Designing a nanobody against a putative quinol monooxygenase

The target is a putative quinol monooxygenase from an unclassified Formosa bacterium, possibly just one domain of it. Its binding site spans helices and strands, with hydrophobic side chains lying among acidic ones.

Target sequence: MKNQLSIIAKISAKAEHTEFVKDALLHLVKASRPDKGCINYNLLQDNTDKNSFVVYENWKDEAALDLHLNTAHFKAFMEKTEGMLSEFTVNKMTMIS

Starting nanobody: QVQLVESGGGLVQPGGSLRLSCAASRSLASFNVVGWYRQAPGKERESVASHIFVSFTKYADSVKGRFTISRDNAKNTVYLQMNSLKPEDTAVYYCTTKRIYDNEPSWGQGTQVTVSS

In silico complex, binder last:
């Protein structure tokens, strides 16, 4: 797939907010899977550090990801989790298998 | 490409305040990461403040409670309010912006801040 975009988003919650952030992420996943150009959208939680989450995403192209970042459900996630996160990083990757 | 121009630097006494501005050459609507870095003489460039989307903000430990990053998308401008300045805040301050998934940010040319009696 030419121009396919793989994303690893690492999101860590402050310990007192972990259950709220986890619930917010689960809602975000459900709302995001139908987004145009979304191939898949998967939430993982670290088995040791329960405050640590990874969202593994695959998008048709950068335009699809841009649309996702401007959706109401993505903006709502960021607003609802304001002040509750200790980490939010995004890595763009190429799928090699 | 976005071009960034910083202003508001200068000489200030310890305990003083400065407000840095960073004007962008075009709309920042799609640039969901904005930040300020600084580089003191003989040191590596370091992150001072970052603002991701509208709600995730991170500061270097050395500036927490004293510095505030903000943005005004209508004016295509990023700000750094710097209060309770200390001599160790002396540096060239750089504004940055990028899309969250870009490898490299765009950088301004920097503005000098000097904190000295």
């Amino acid at each position: 797939m030419k121009n396919q975009l793989s994303i690893i988003a690492k999101i860590s919650a402050k310990a007192e907010h972990t259950e709220f952030v986890k619930d917010a992420l689960l809602h975000l996943v459900k709302a995001s899977r139908p987004d145009k150009g979304c191939i898949n959208y998967n939430l993982l939680q670290d088995n040791t550090d329960k405050n640590s989450f990874v969202v593994y995403e695959n998008w048709k192209d950068e335009a699809a990801l841009d649309l996702h970042l401007n959706t109401a459900h993505f903006k709502a996630f960021m607003e609802k989790t304001e002040g509750m996160l200790s980490e939010f990083t995004v890595n763009k990757m190429t799928m090699i298998s | 490409q976005v071009q960034l121009v910083e202003s508001g630097g200068g000489l200030v006494q310890p305990g003083g305040s400065l407000r840095l501005s960073c004007a962008a050459s075009r709309s920042l609507a799609s640039f969901n990461v904005v930040g300020w870095y600084r580089q003191a003489p003989g040191k590596e460039r370091e992150s001072v403040a970052s603002h991701i989307f509208v709600s995730f903000t991170k500061y270097a430990d050395s500036v927490k409670g004293r510095f505030t990053i903000s943005r005004d998308n209508a004016k295509n401008t990023v700000y750094l309010q710097m209060n309770s300045l200390k001599p160790e805040d002396t540096a060239v301050y750089y504004c940055t912006t990028k899309r969250i998934y870009d490898n490299e940010p765009s950088w301004g040319q920097g503005t000098q801040v000097t904190v000295s009696s």

Numbering is sequential along each chain and follows no antibody scheme. All structures and outcomes here are computed predictions, plausible but untested by experiment.

At the start, two nanobody loops form the interface. In CDR2, I52 touches target F88, and F53 packs against target L69, F74, M78 and F88. S55 hydrogen-bonds to the backbone of target M78 and rests on E82, while F56 lies along the target strand from L85 to F88. In CDR3, R99 forms a salt bridge with target E62, and I100 meets target V90. Y101 packs against the target's helical residues E62, L65, D66 and L69 and hydrogen-bonds to D66. Substitutions are always in the nanobody, and each variant is compared with its parent, the best design so far.

The first variant combines R99Y and N103R in CDR3, and predicted affinity falls sharply. In the parent, R99 pairs with target E62 and N103 only grazes target K92. The variant has no reliable pose, but removing a salt bridge and placing a positive charge near a lysine could both hurt.

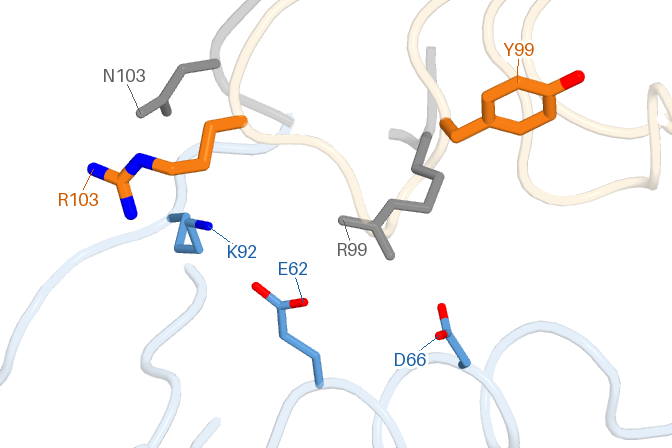
R99Y and N103R laid onto the parent's pose near target E62, D66 and K92, with old side chains gray, new ones orange and target residues blue. Dashes in these pictures mark polar contacts in a single prediction; some don't hold up in repeat predictions, and the text doesn't count them.

With I52V and Y101E, the nanobody is expected to be a weaker binder, and its placement becomes uncertain. Valine shortens the side chain touching target F88. Glutamate replaces an aromatic ring with a negative charge beside target E62 and D66, where repulsion is plausible.

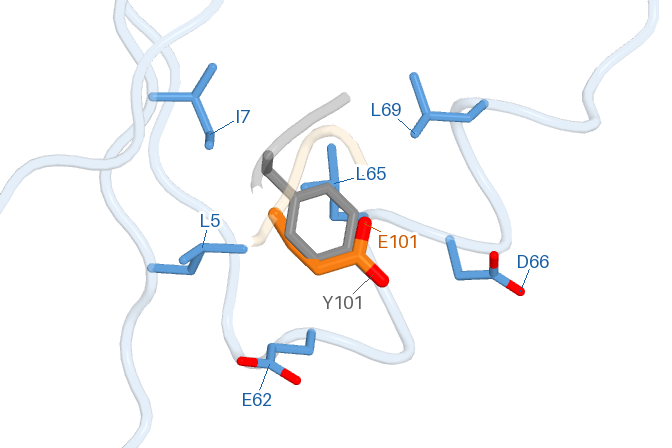
Y101E beside target E62, L65, D66 and L69.

Pairing V54K with Y101D brings a large fall in predicted affinity. Nanobody V54 has no steady contact to lose, whereas aspartate gives up the tyrosine ring and faces an acidic helix. That casts suspicion on Y101D, although without a dependable pose or a separate test the lysine cannot be cleared.

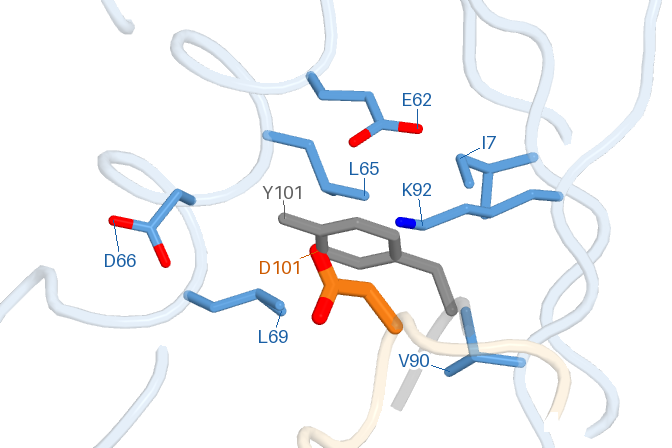
Y101D among target E62, L65, D66, V90 and K92.

Predicted affinity falls with F53M and Y101L. Methionine keeps target L69, F74 and F88 but loses M78. Leucine keeps target E62 and L65 and reaches L5, but loses L69 and D66, hydrogen bond included. The salt bridge from nanobody R99 also goes. Hydrophobic character alone seems insufficient to replace this pair of rings.

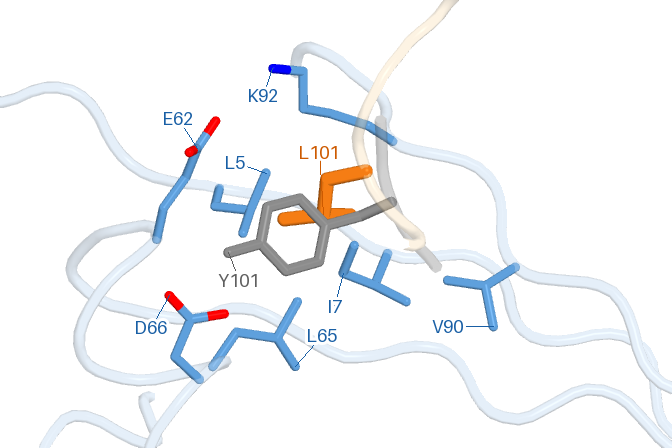
Y101L with target L5, E62, L65 and D66.

The variant with S55N and R99K is expected to be a stronger binder. Asparagine preserves serine's hydrogen bond to the target M78 backbone and its contact with E82, while lysine forms a salt bridge with target D66 in place of arginine's with E62. Elsewhere, nanobody Y101 gains target K92, and I52 leaves target F88. Both substitutions retain the polar role of their position, and either may supply the gain. This variant becomes the parent.

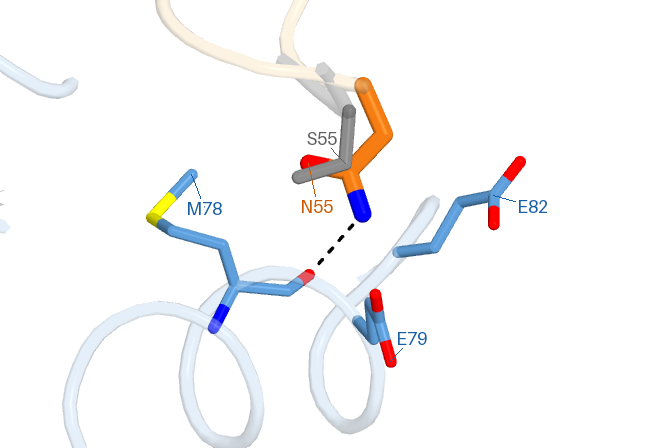
S55N next to target M78, E79 and E82.

F53L alone raises predicted affinity. Leucine touches the same target residues as phenylalanine, L69, F74, M78 and F88, so this hydrophobic patch does not appear to require a ring. Nanobody V54 now reaches target M78, and N55 adds a hydrogen bond to target E82, although K99 loses its salt bridge and Y101 loses target L69. The smaller side chain may let CDR2 settle more closely. F53L is carried forward with S55N and R99K.

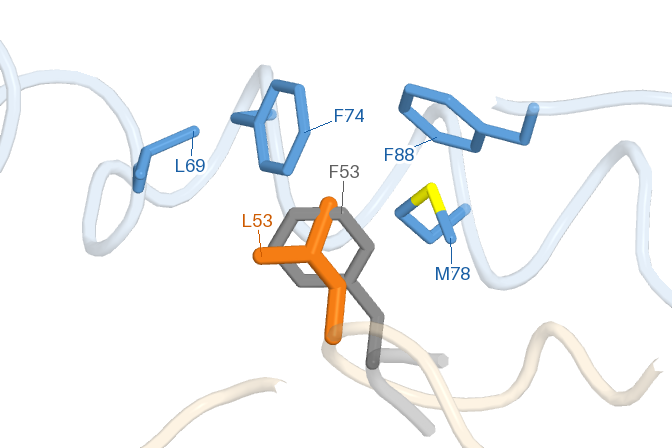
F53L against target L69, F74, M78 and F88.

With Y101N, predicted affinity falls steeply. The parent's tyrosine lies against target E62, L65 and D66 and hydrogen-bonds to D66, whereas the variant cannot be placed with confidence. Asparagine can also donate hydrogen bonds, so this isolated substitution suggests that tyrosine's reach and broad ring matter.

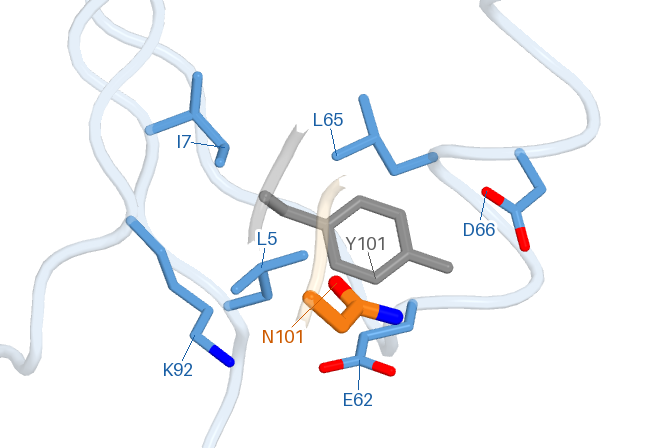
Y101N laid onto the parent's pose near target E62, L65 and D66.

L53V together with Y101I is expected to give a much weaker binder. No reliable pose emerges. Valine may be too short to span the target patch around F74 and F88, and isoleucine has no hydroxyl to offer target D66. Both also branch close to the backbone, which could hinder packing.

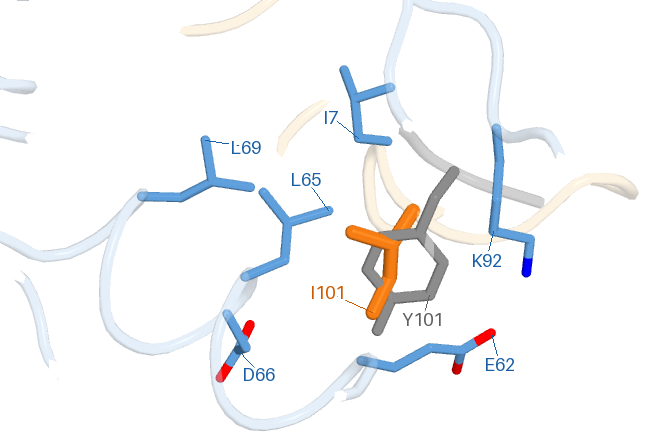
Y101I beside target E62, L65, D66 and L69.

Substituting K58R and Y101K greatly lowers predicted affinity and leaves the pose unresolved. K58, in CDR2, only brushes target S86 in the parent. Lysine at 101 might seem suited to target E62 and D66, but in this pairing opposite charge apparently does not make up for tyrosine's packing and hydrogen bond.

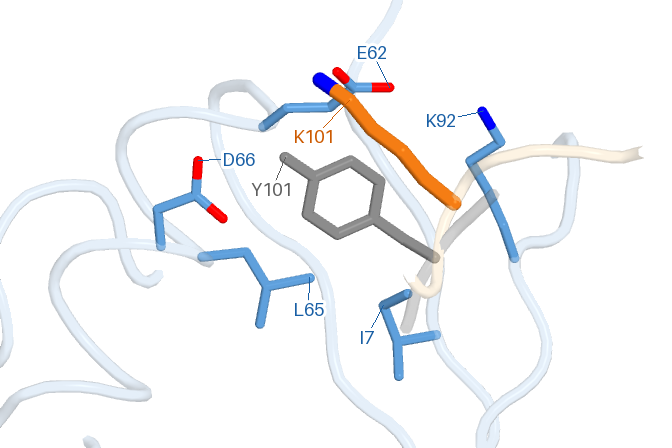
Y101K overlaid on the parent's pose, with target E62, L65, D66 and K92.

The combination of N55D and F56Y is expected to bind far more weakly, and it has no dependable pose. Aspartate replaces an amide that hydrogen-bonds to target E82 with a charge likely to repel it. Tyrosine adds a hydroxyl that may fit poorly against the target strand from L85 to F88. Their effects cannot be separated.

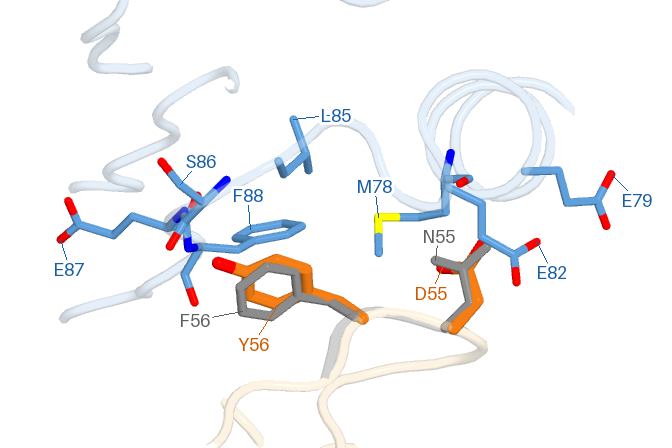
N55D and F56Y laid onto the parent's pose near target M78, E82 and L85 to F88.

F56Q on its own causes a large drop in predicted affinity. Phenylalanine covers target L85, S86, E87 and F88, but glutamine touches only M78. Nanobody L53 also loses target L69, and the return of the salt bridge between K99 and target D66 does not compensate. The strand seems to favor a flat, nonpolar partner over a flexible amide.

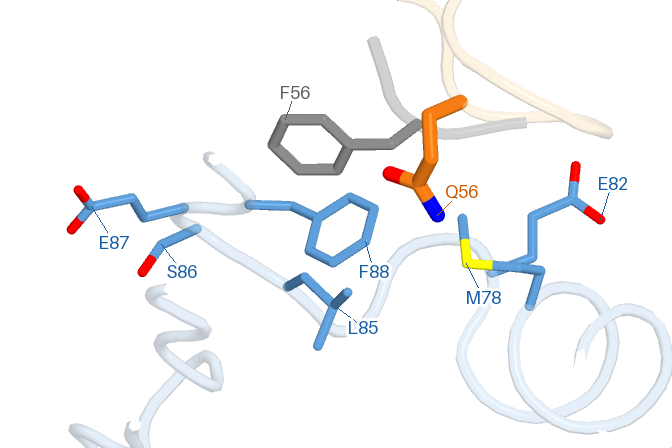
F56Q with target M78 and L85 to F88.

Predicted affinity falls a long way with N32F and K99R. In the parent, CDR1 residue N32 makes only glancing contact with target L69, as K99 does with target D66. The variant's placement is uncertain, and these contacts do not explain the loss. Since the starting design accommodates arginine at 99, the bulky phenylalanine is a possible cause.

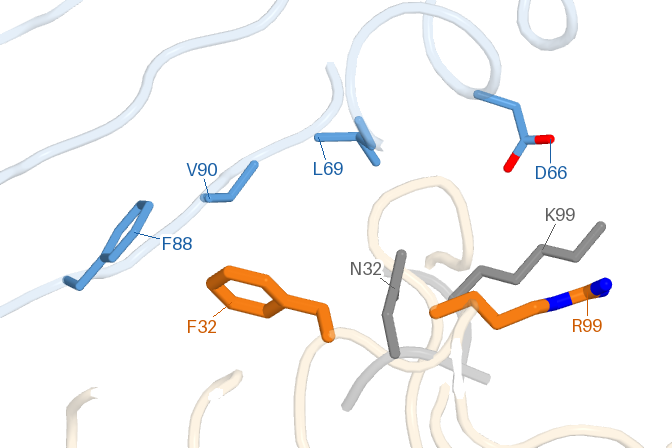
N32F and K99R with target D66, L69, F88 and V90.

A variant carrying F56T and I100T is expected to be a far weaker binder. The original side chains both rest on target strand residues, F56 on L85 to F88 and I100 on V90. Smaller, more polar threonines probably cover that surface poorly, though there is no trustworthy pose to confirm it.

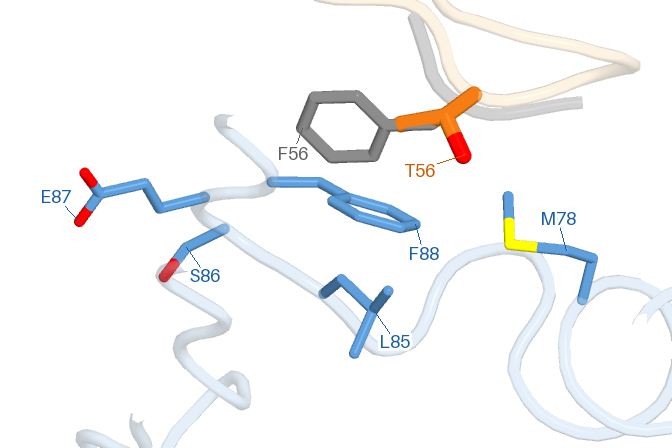
F56T overlaid on the parent's pose beside target M78 and L85 to F88.

With N55F and F56L, predicted affinity falls and the pose shifts. Phenylalanine at 55 packs against target M78, L85 and F88 but lacks asparagine's hydrogen bonds, while leucine at 56 retains only target S86 and E87. Nanobody F31 gains target L69, and K58 and K99 form salt bridges with target E87 and D66, respectively. However, nanobody L53 loses target L69 and F74. The new contacts apparently do not repay the disruption of the old ones.

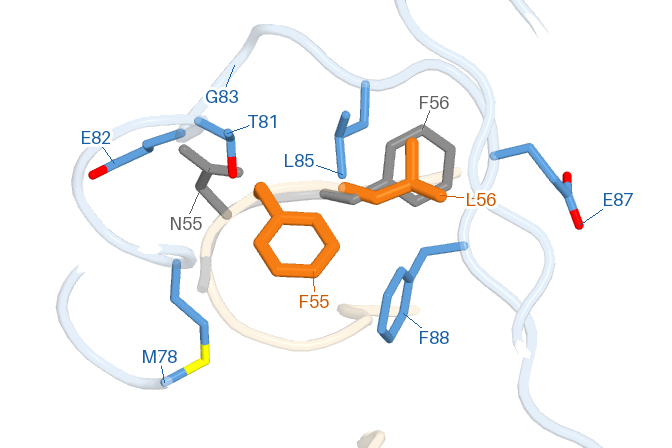
N55F and F56L near target M78, E82, L85, E87 and F88, with the parent laid onto the variant's pose.

Predicted affinity rises with A29S and V54L. Position 29, in CDR1, has no steady target contact before or after. Leucine at 54 keeps valine's contact with target M78 and extends to E79, while N55 loses its hydrogen bond to target E82. Longer reach along the helix is a plausible explanation, although an indirect effect of serine remains possible. Both substitutions pass into the new parent.

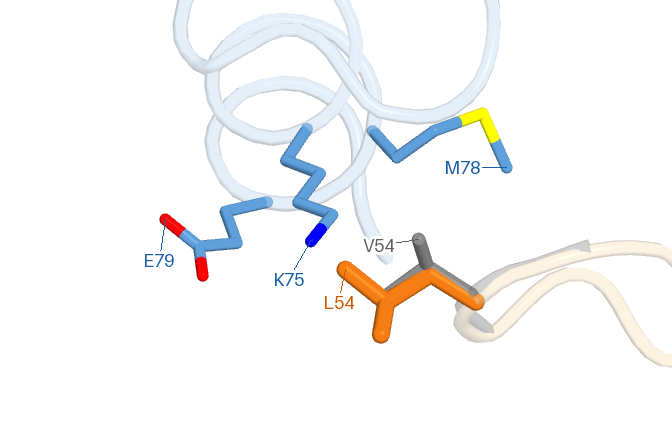
V54L beside target K75, M78 and E79.

F56E is expected to make a much weaker binder, and no convincing pose is found. Glutamate removes the ring from the target strand and brings a negative charge near target E82 and E87. Repulsion may contribute, but neutral glutamine also fares badly here, so lost packing may be reason enough.

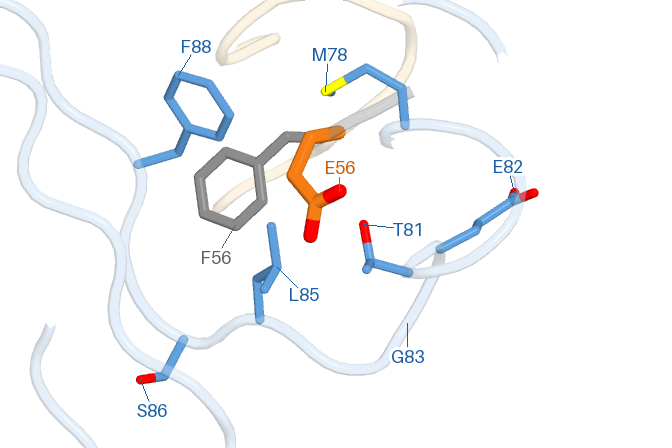
F56E laid onto the parent's pose near target M78, E82, L85 and F88.

The best design overall carries A29S, F53L, V54L, S55N and R99K. It is expected to be a much stronger binder than the starting nanobody, and its interface is predicted with moderate confidence.

Final nanobody: QVQLVESGGGLVQPGGSLRLSCAASRSLSSFNVVGWYRQAPGKERESVASHILLNFTKYADSVKGRFTISRDNAKNTVYLQMNSLKPEDTAVYYCTTKKIYDNEPSWGQGTQVTVSS

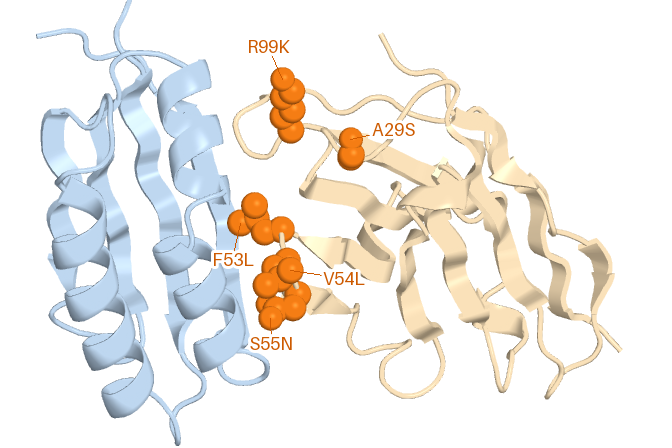
The final complex, with the target pale blue, the nanobody pale orange and side chains that differ from the start shown as orange spheres.

The predictions favor a binder that covers this target's hydrophobic surface and adds well-placed hydrogen bonds. The clearest preferences are phenylalanine at 56, along the target strand from L85 to F88, and tyrosine at 101, against target E62, L65 and D66. Every variant replacing either has lower predicted affinity. Leucine is preferred to phenylalanine at 53, where it contacts target L69, F74 and F88 in the final design.

Support for the other positions comes only from paired substitutions. These favor leucine at 54 against target M78 and E79, a neutral hydrogen-bonding residue such as asparagine at 55 for the target M78 backbone, and isoleucine at 100 on target V90. Lysine at 99 is retained, though its salt bridge does not persist. The predictions argue against acidic side chains at 55, 56 or 101, against shrinking either aromatic anchor, and against gaining salt bridges at the expense of central packing.